# Redesigning a minibinder for alpha-L-fucosidase

The target is alpha-L-fucosidase from Bacteroides faecalis, possibly a single domain of it.

Target sequence: MEEFGEMNATITPPRQWNSGTPFGWNSWAAMATKVNYQGAVDVADFIKQELQPNSFENDNTVYIGLDSFWDNFNEEQLIAFARHCKENGQKAGIYWCPFSDWFGNADGFVEGTDQQWKYKDIYLYANGKPRKIESLAVDPTHPGTKLRMKHYIEKFKRWGYTYIN

Starting binder: MSRKKLLPISLVIMQVIQTWVKEVTRKTKDPEEVEKAEKAFEKLRKEVLKAKSKEELEKVLEKLENALKSNPQGSEILLKVVKVLLKLLEQ

Here is the predicted structure of the unmutated complex.
């Protein structure tokens, strides 16, 4: 699954705050659906031990991104991974699609809306049916969609993630 | 070098390939050139995945190094990574 284009625009390299060009690793290219806590830690540690001192001049920024299927981790692992990256001098990121619903629980309450909206209230409908390509489309103009986005962004920040890819 | 250490190297090579494919496809508007680049990099990805020794990974890295040198725009950090990985494999 490719990175969301809007997230590419929000992850701009810091302007001349260090002397190095940033490097990013994302779990999708190498691990796809098999991403897991220990595998991601092993890559983060390899980059810390072998790349950061040898291929990056001082103050290079290193990004480590967990792509789709990061729900293979439990919450404790997600928090621990972000902390581990920070201890390695790395910025952790996480994949999330603000305008998609992959689970299809239409009668479920949308997270962050205090039970004001159900998922069926925020879908984008075409021909009387929720629009679906790979996932159910969520209406980007609905107030429930905006609250959902705020909820998840705040949660990822609380877990220690610094960007959404 | 043990198989355990070759795996992180392979995982980083996969990212180098993916990053470079994204750069090529961002810069060109010719769909035929995009298709050629994607096919070339898929072949390299397959070589990485089937590599079972440091010598096989060295050959893939040498091909990748040559490809990066031929298209230097936006590849400086990627070329540095490839050179470090080659040094690691020589140990």
């Amino acid at each position: 699954m490719e990175e969301f284009g809007e997230m590419n625009a929000t992850i701009t390299p810091p302007r001349q705050w260090n002397s190095g060009t940033p490097f990013g690793w994302n779990s999708w290219a190498a691990m796809a659906t098999k991403v897991n806590y220990q595998g991601a830690v092993d890559v983060a540690d390899f980059i810390k031990q072998e790349l950061q001192p040898n291929s990056f001049e001082n103050d290079n920024t290193v990004y480590i991104g967990l792509d789709s299927f990061w729900d293979n981790f439990n919450e404790e692992q997600l928090i621990a991974f972000a902390r581990h990256c920070k201890e390695n001098g790395q910025k952790a990121g996480i994949y999330w699609c603000p305008f998609s619903d992959w689970f299809g629980n239409a009668d479920g309450f949308v997270e962050g809306t205090d039970q004001q909206w159900k998922y069926k209230d925020i879908y984008l409908y075409a021909n009387g049916k929720p629009r679906k390509i790979e996932s159910l489309a969520v209406d980007p103009t609905h107030p429930g969609t905006k609250l959902r986005m705020k909820h998840y962004i705040e949660k990822f920040k609380r877990w220690g993630y610094t960007y959404i890819n | 070098m043990s198989r355990k250490k070759l795996l992180p190297i392979s995982l980083v090579i996969m990212q180098v390939i993916q990053t470079w494919v994204k750069e090529v496809t961002r810069k060109t508007k010719d769909p035929e050139e995009v298709e050629k680049a994607e096919k070339a990099f898929e072949k390299l990805r397959k070589e990485v995945l089937k590599a079972k020794s440091k010598e096989e990974l060295e050959k893939v890295l040498e091909k990748l190094e040559n490809a990066l040198k031929s298209n230097p725009q936006g590849s400086e950090i990627l070329l540095k990574v490839v050179k470090v990985l080659l040094k690691l494999l020589e140990q």

Every structure and binding effect here is a computer prediction, not a measurement.

## Candidate 1

The binder receives Lys4Arg and Ser10Arg in helix 1 and Val84Thr in helix 4. Of the old residues, only Val84 steadily touches the target, at Leu51 and Asn54. The modelled interaction gets stronger, making this the current lead. Thr84 keeps Leu51 and hydrogen-bonds to target Ser55, while neither arginine finds a steady partner. The new hydroxyl may help, though its effect is not isolated.

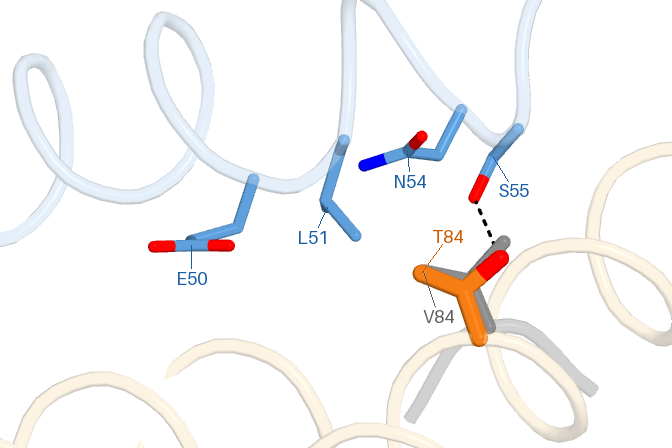
Val84Thr near target Leu51, Asn54 and Ser55, with the old side chain gray, the new one orange and target residues blue. Here and below, any dashes link polar atoms that lie close in one sampled model; the description keeps to bonds found in a majority of the models.

## Candidate 2

Gln15Leu, Ile77Gln and Thr84His come together. Gln15 lies against target Gly24 and Trp25 and hydrogen-bonds to the Asn26 backbone. Ile77 touches target Thr21 and Phe56, and Thr84 meets Leu51 and Ser55. The modelled interaction is far weaker, so the lead stays. No reliable pose emerges, and any of the changes could be responsible.

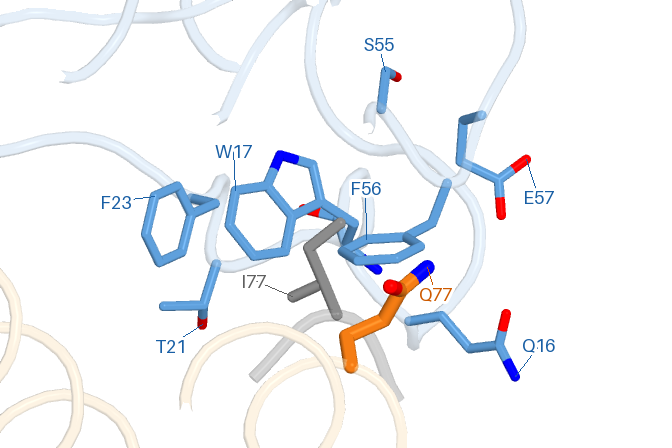
Ile77Gln near target Thr21, Phe23 and Phe56.

## Candidate 3

Pro8Thr replaces a helix 1 proline resting on target Phe46. This strengthens the modelled interaction and becomes the current lead. Thr8 reaches target Val43 as well as Phe46, and binder Lys5, Ile77 and Lys80 gain contacts. Removing proline may steady the helix, while threonine's methyl suits these nonpolar neighbours.

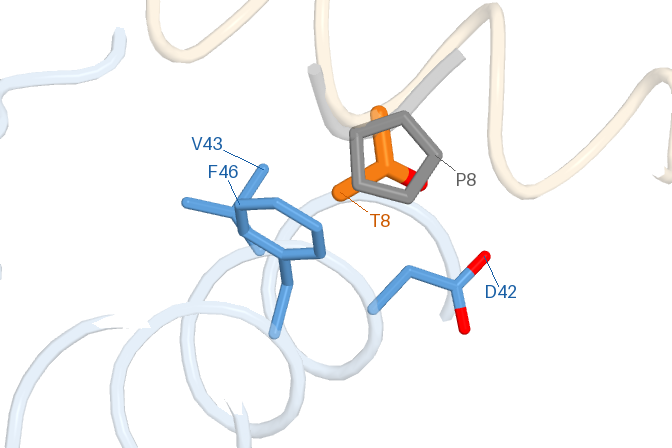
Pro8Thr beside target Asp42, Val43 and Phe46.

## Candidate 4

Ile77Met alters a helix 4 residue touching target Thr21, Phe23 and Phe56. The modelled interaction is essentially unchanged, and the lead keeps isoleucine. Met77 loses Thr21 but retains both rings, suggesting that another hydrophobic shape can serve here.

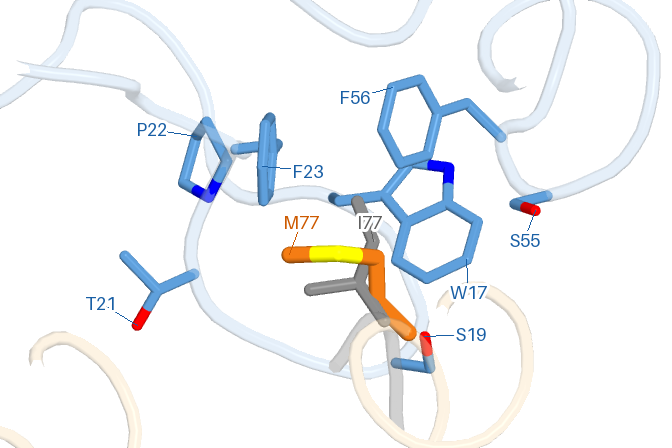
Ile77Met near target Thr21, Phe23 and Phe56.

## Candidate 5

In helix 4, Val81Asn replaces a side chain nestled among target Phe23, Leu51 and Phe56. The modelled interaction weakens sharply, and the change is dropped. The binder has no dependable placement, probably because burying an amide among these greasy residues costs it water without supplying hydrogen-bond partners.

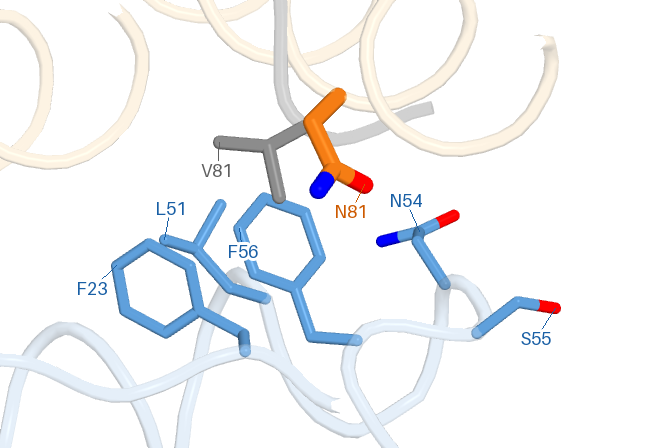
Val81Asn among target Phe23, Leu51 and Phe56.

## Candidate 6

Gln15Leu now appears alone, at the residue that contacts target Gly24 and Trp25 and bonds to the Asn26 backbone. A much weaker modelled interaction leaves the lead in place. Leu15 touches target Phe23, Gly24 and Trp25, but the hydrogen bond is gone and the binder shifts. Glutamine's amide likely fixes helix 1 in position, and its loss could be enough to explain candidate 2.

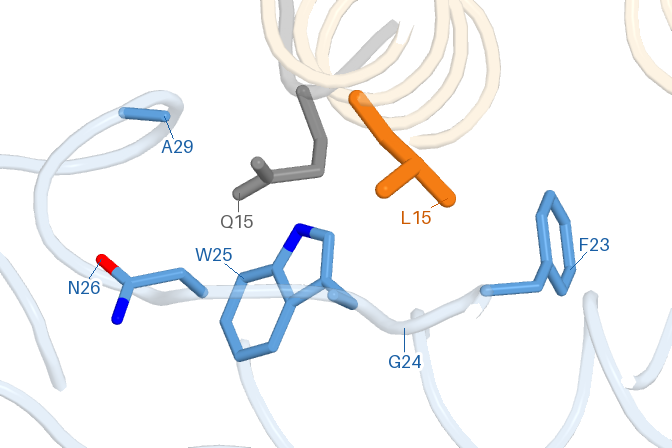
Gln15Leu beside target Gly24, Trp25 and Asn26.

## Candidate 7

This candidate combines Lys5Glu, Asn71Thr and Val81Ile. Lys5 touches target Phe46 and forms a salt bridge with Glu50, loop residue Asn71 has no steady partner, and Val81 meets Phe23, Leu51 and Phe56. The modelled interaction gets weaker, and none is kept. Glu5 and Thr71 make no lasting contact, and Ile81 loses Phe56. Charge reversal near target Glu50 or a poorer fit at 81 could be the cause.

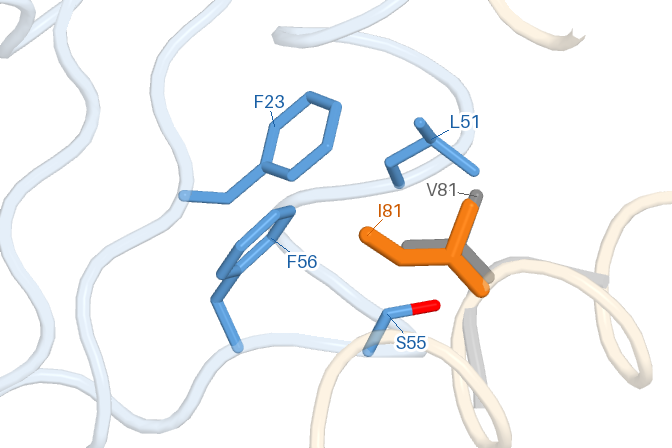
Val81Ile among target Phe23, Leu51 and Phe56.

## Candidate 8

Arg4Val removes a helix 1 arginine that now forms a salt bridge with target Asp42. The modelled interaction holds about level, so Arg4 stays. Val4 touches target Met31 in a different pose, which makes the value of the salt bridge hard to judge.

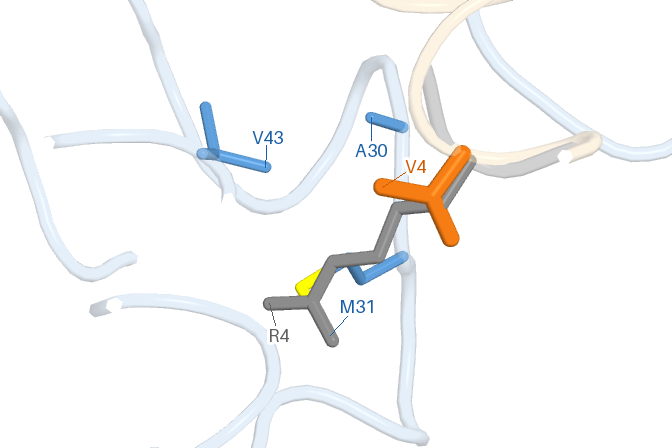
Arg4Val near target Ala30, Met31 and Val43, with the old binder laid onto the new pose.

## Candidate 9

Next come Ile9Trp, Gln15Tyr and Val81Gln. Ile9 rests on target Phe46, Gln15 binds along Gly24 to Asn26, and Val81 sits among Phe23, Leu51 and Phe56. The modelled interaction becomes far weaker, and the set is discarded. No trustworthy pose remains. Losing Gln15 and making position 81 polar both echo earlier setbacks, so Trp9 cannot be judged.

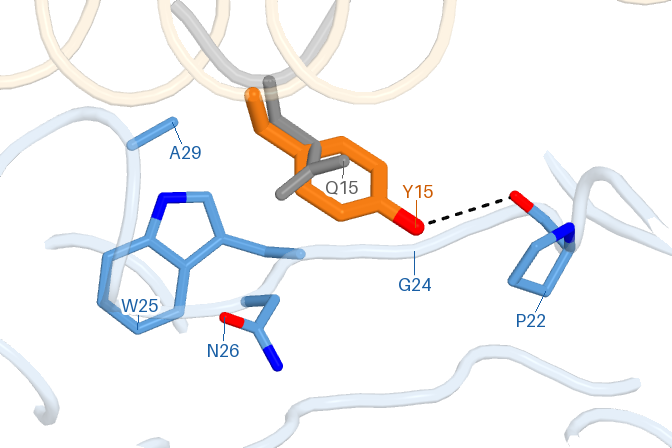
Gln15Tyr beside target Gly24, Trp25 and Asn26.

## Candidate 10

Leu11Pro changes a helix 1 residue that touches target Ala30 and Val43 and hydrogen-bonds through its backbone to Trp25. There is no real change in the modelled interaction, and the lead stands. Pro11 preserves these contacts and also leans on Trp25. Leucine's length seems unnecessary, and proline may be tolerated because the backbone bond survives.

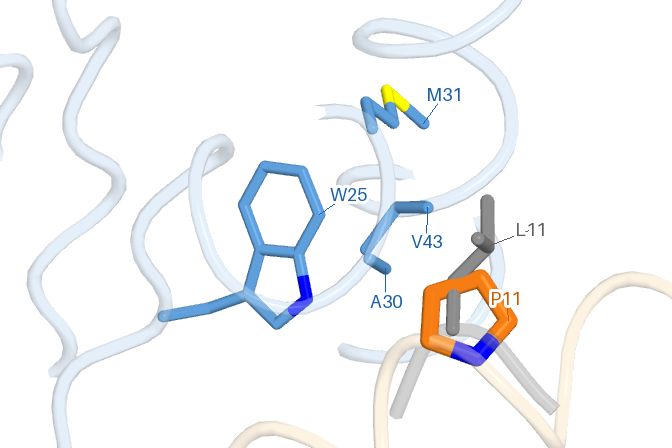
Leu11Pro near target Trp25, Ala30 and Val43.

## Candidate 11

Leu85Asn replaces a helix 4 leucine lying against target Phe46. The result is a far weaker modelled interaction, and Leu85 is retained. The binder's placement becomes uncertain, presumably because a small amide covers the aromatic ring poorly.

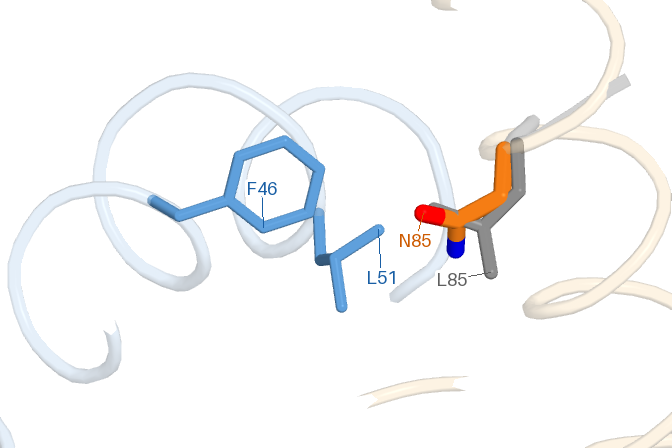
Leu85Asn near target Phe46 and Leu51, with the variant laid onto the earlier design's pose.

## Candidate 12

Thr84Ile alters the residue that touches target Leu51 and hydrogen-bonds to Ser55. The modelled interaction weakens, so threonine stays. Like the original valine, Ile84 meets Leu51 and Asn54 without that bond, and binder Lys80 also loses its backbone bond to Ser55. This polar edge appears to prefer a hydroxyl.

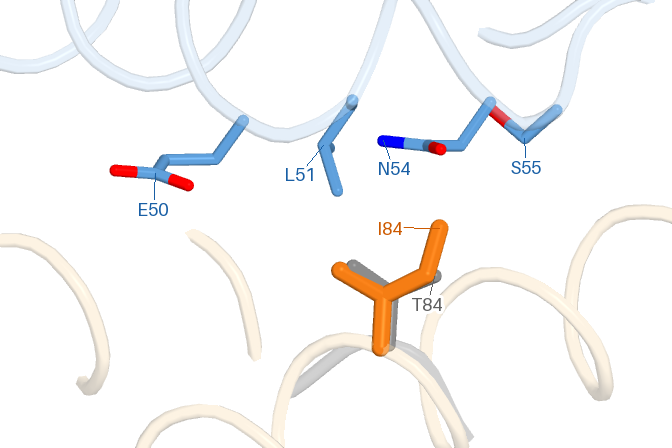
Thr84Ile near target Leu51, Asn54 and Ser55.

## Candidate 13

The changes are Thr8Ile, Leu78Phe and Lys80Arg. Thr8 touches target Val43 and Phe46, Leu78 meets Phe23, and Lys80 bonds through its backbone to Ser55. The modelled interaction gets much weaker, and the lead is unaltered. Ile8 adds target Asp42, but Phe78 loses steady contact and Arg80 touches Ser55 without the bond. Binder Leu11 also loses its bond to Trp25. The bulkier residues may unseat both helices, though no single culprit is clear.

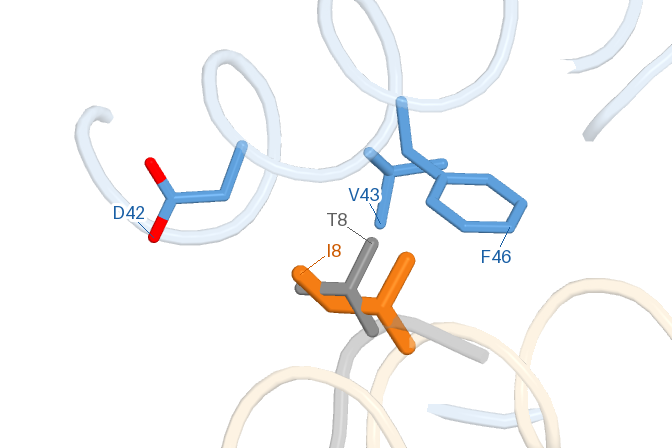
Thr8Ile beside target Asp42, Val43 and Phe46.

## Candidate 14

Leu11Ala and Met14Leu in helix 1 join Leu88Lys in helix 4. Leu11 contacts target Trp25, Ala30 and Val43, Met14 touches Ala30, and Leu88 meets Phe46 and Glu50. With a stronger modelled interaction, this becomes the current lead.

Ala11 touches only target Trp25, without the backbone bond, while Leu14 spans Ala29 and Ala30. Lys88 keeps both neighbours and forms a salt bridge with Glu50, as binder Lys5 loses its own. Binder Thr19 and Arg26 now reach target Phe23 and Gly20. Lysine suits a ring beside an acid, but the gain could equally come from helix 1 resettling.

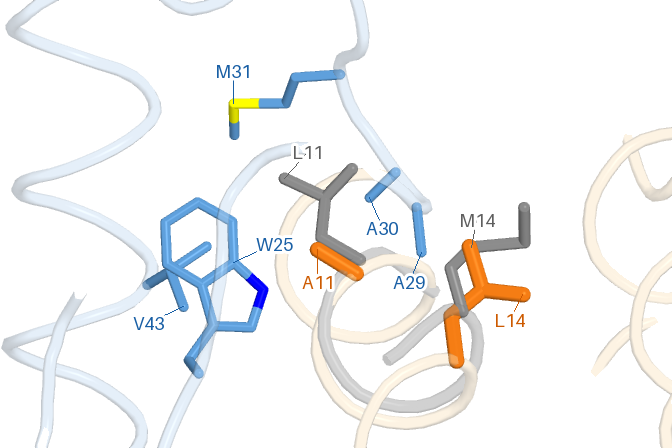
Leu11Ala and Met14Leu near target Trp25, Ala29 and Ala30.

## Candidate 15

Arg4Lys, Lys22Arg and Lys88Tyr are made together. Arg4 touches target Gln38 and pairs with Asp42, Lys22 meets Thr21, and Lys88 contacts Phe46 and pairs with Glu50. The modelled interaction stays about the same, and the lead is kept. Lys4 preserves its salt bridge, Arg22 has no steady contact, and Tyr88 touches Phe46 and Glu50 without charge pairing. That bridge may be dispensable, or offset by contacts regained elsewhere.

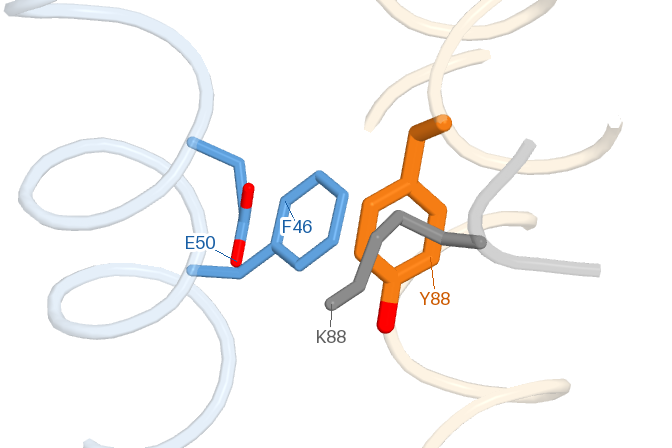
Lys88Tyr beside target Phe46 and Glu50.

## What the predictions favor

Candidate 14 is the best overall, with a confidently placed interface and far stronger predicted binding than the start. It carries Lys4Arg, Pro8Thr, Ser10Arg, Leu11Ala, Met14Leu, Val84Thr and Leu88Lys.

Final binder: MSRRKLLTIRAVILQVIQTWVKEVTRKTKDPEEVEKAEKAFEKLRKEVLKAKSKEELEKVLEKLENALKSNPQGSEILLKVVKTLLKKLEQ

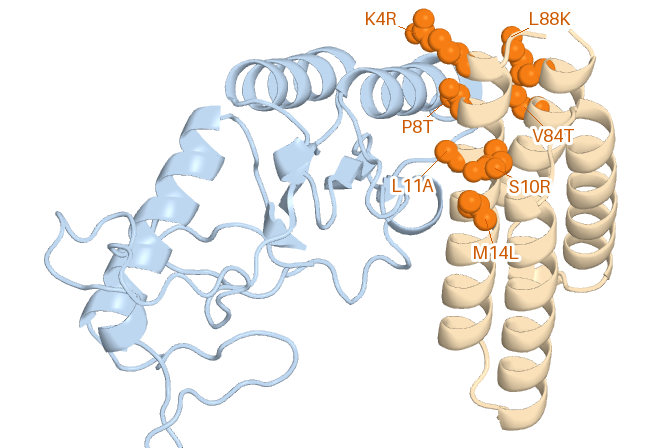
The final complex, with the target pale blue, the binder pale orange and side chains differing from the start as orange spheres.

The predictions favor hydrophobic cover from helices 1 and 4: binder Ile9, Val12 and Leu85 on target Phe46, Val81 on Leu51 and Phe56, and Ile77 and Leu78 on Phe23 and Phe56. Position 77 also accepts methionine, and position 11 can be small.

They also favor well-placed polar groups: Gln15 bonding to the target's Asn26 backbone, threonine over proline at 8, and Thr84 by the target's Asn54–Ser55 loop, where it finally bonds to Asn54. Positive charges at binder positions 4 and 88 complement target Asp42 and Glu50, but neither is shown to be essential.

The clearest things to avoid are asparagine at 81 or 85, leucine at 15 and, less severely, isoleucine at 84.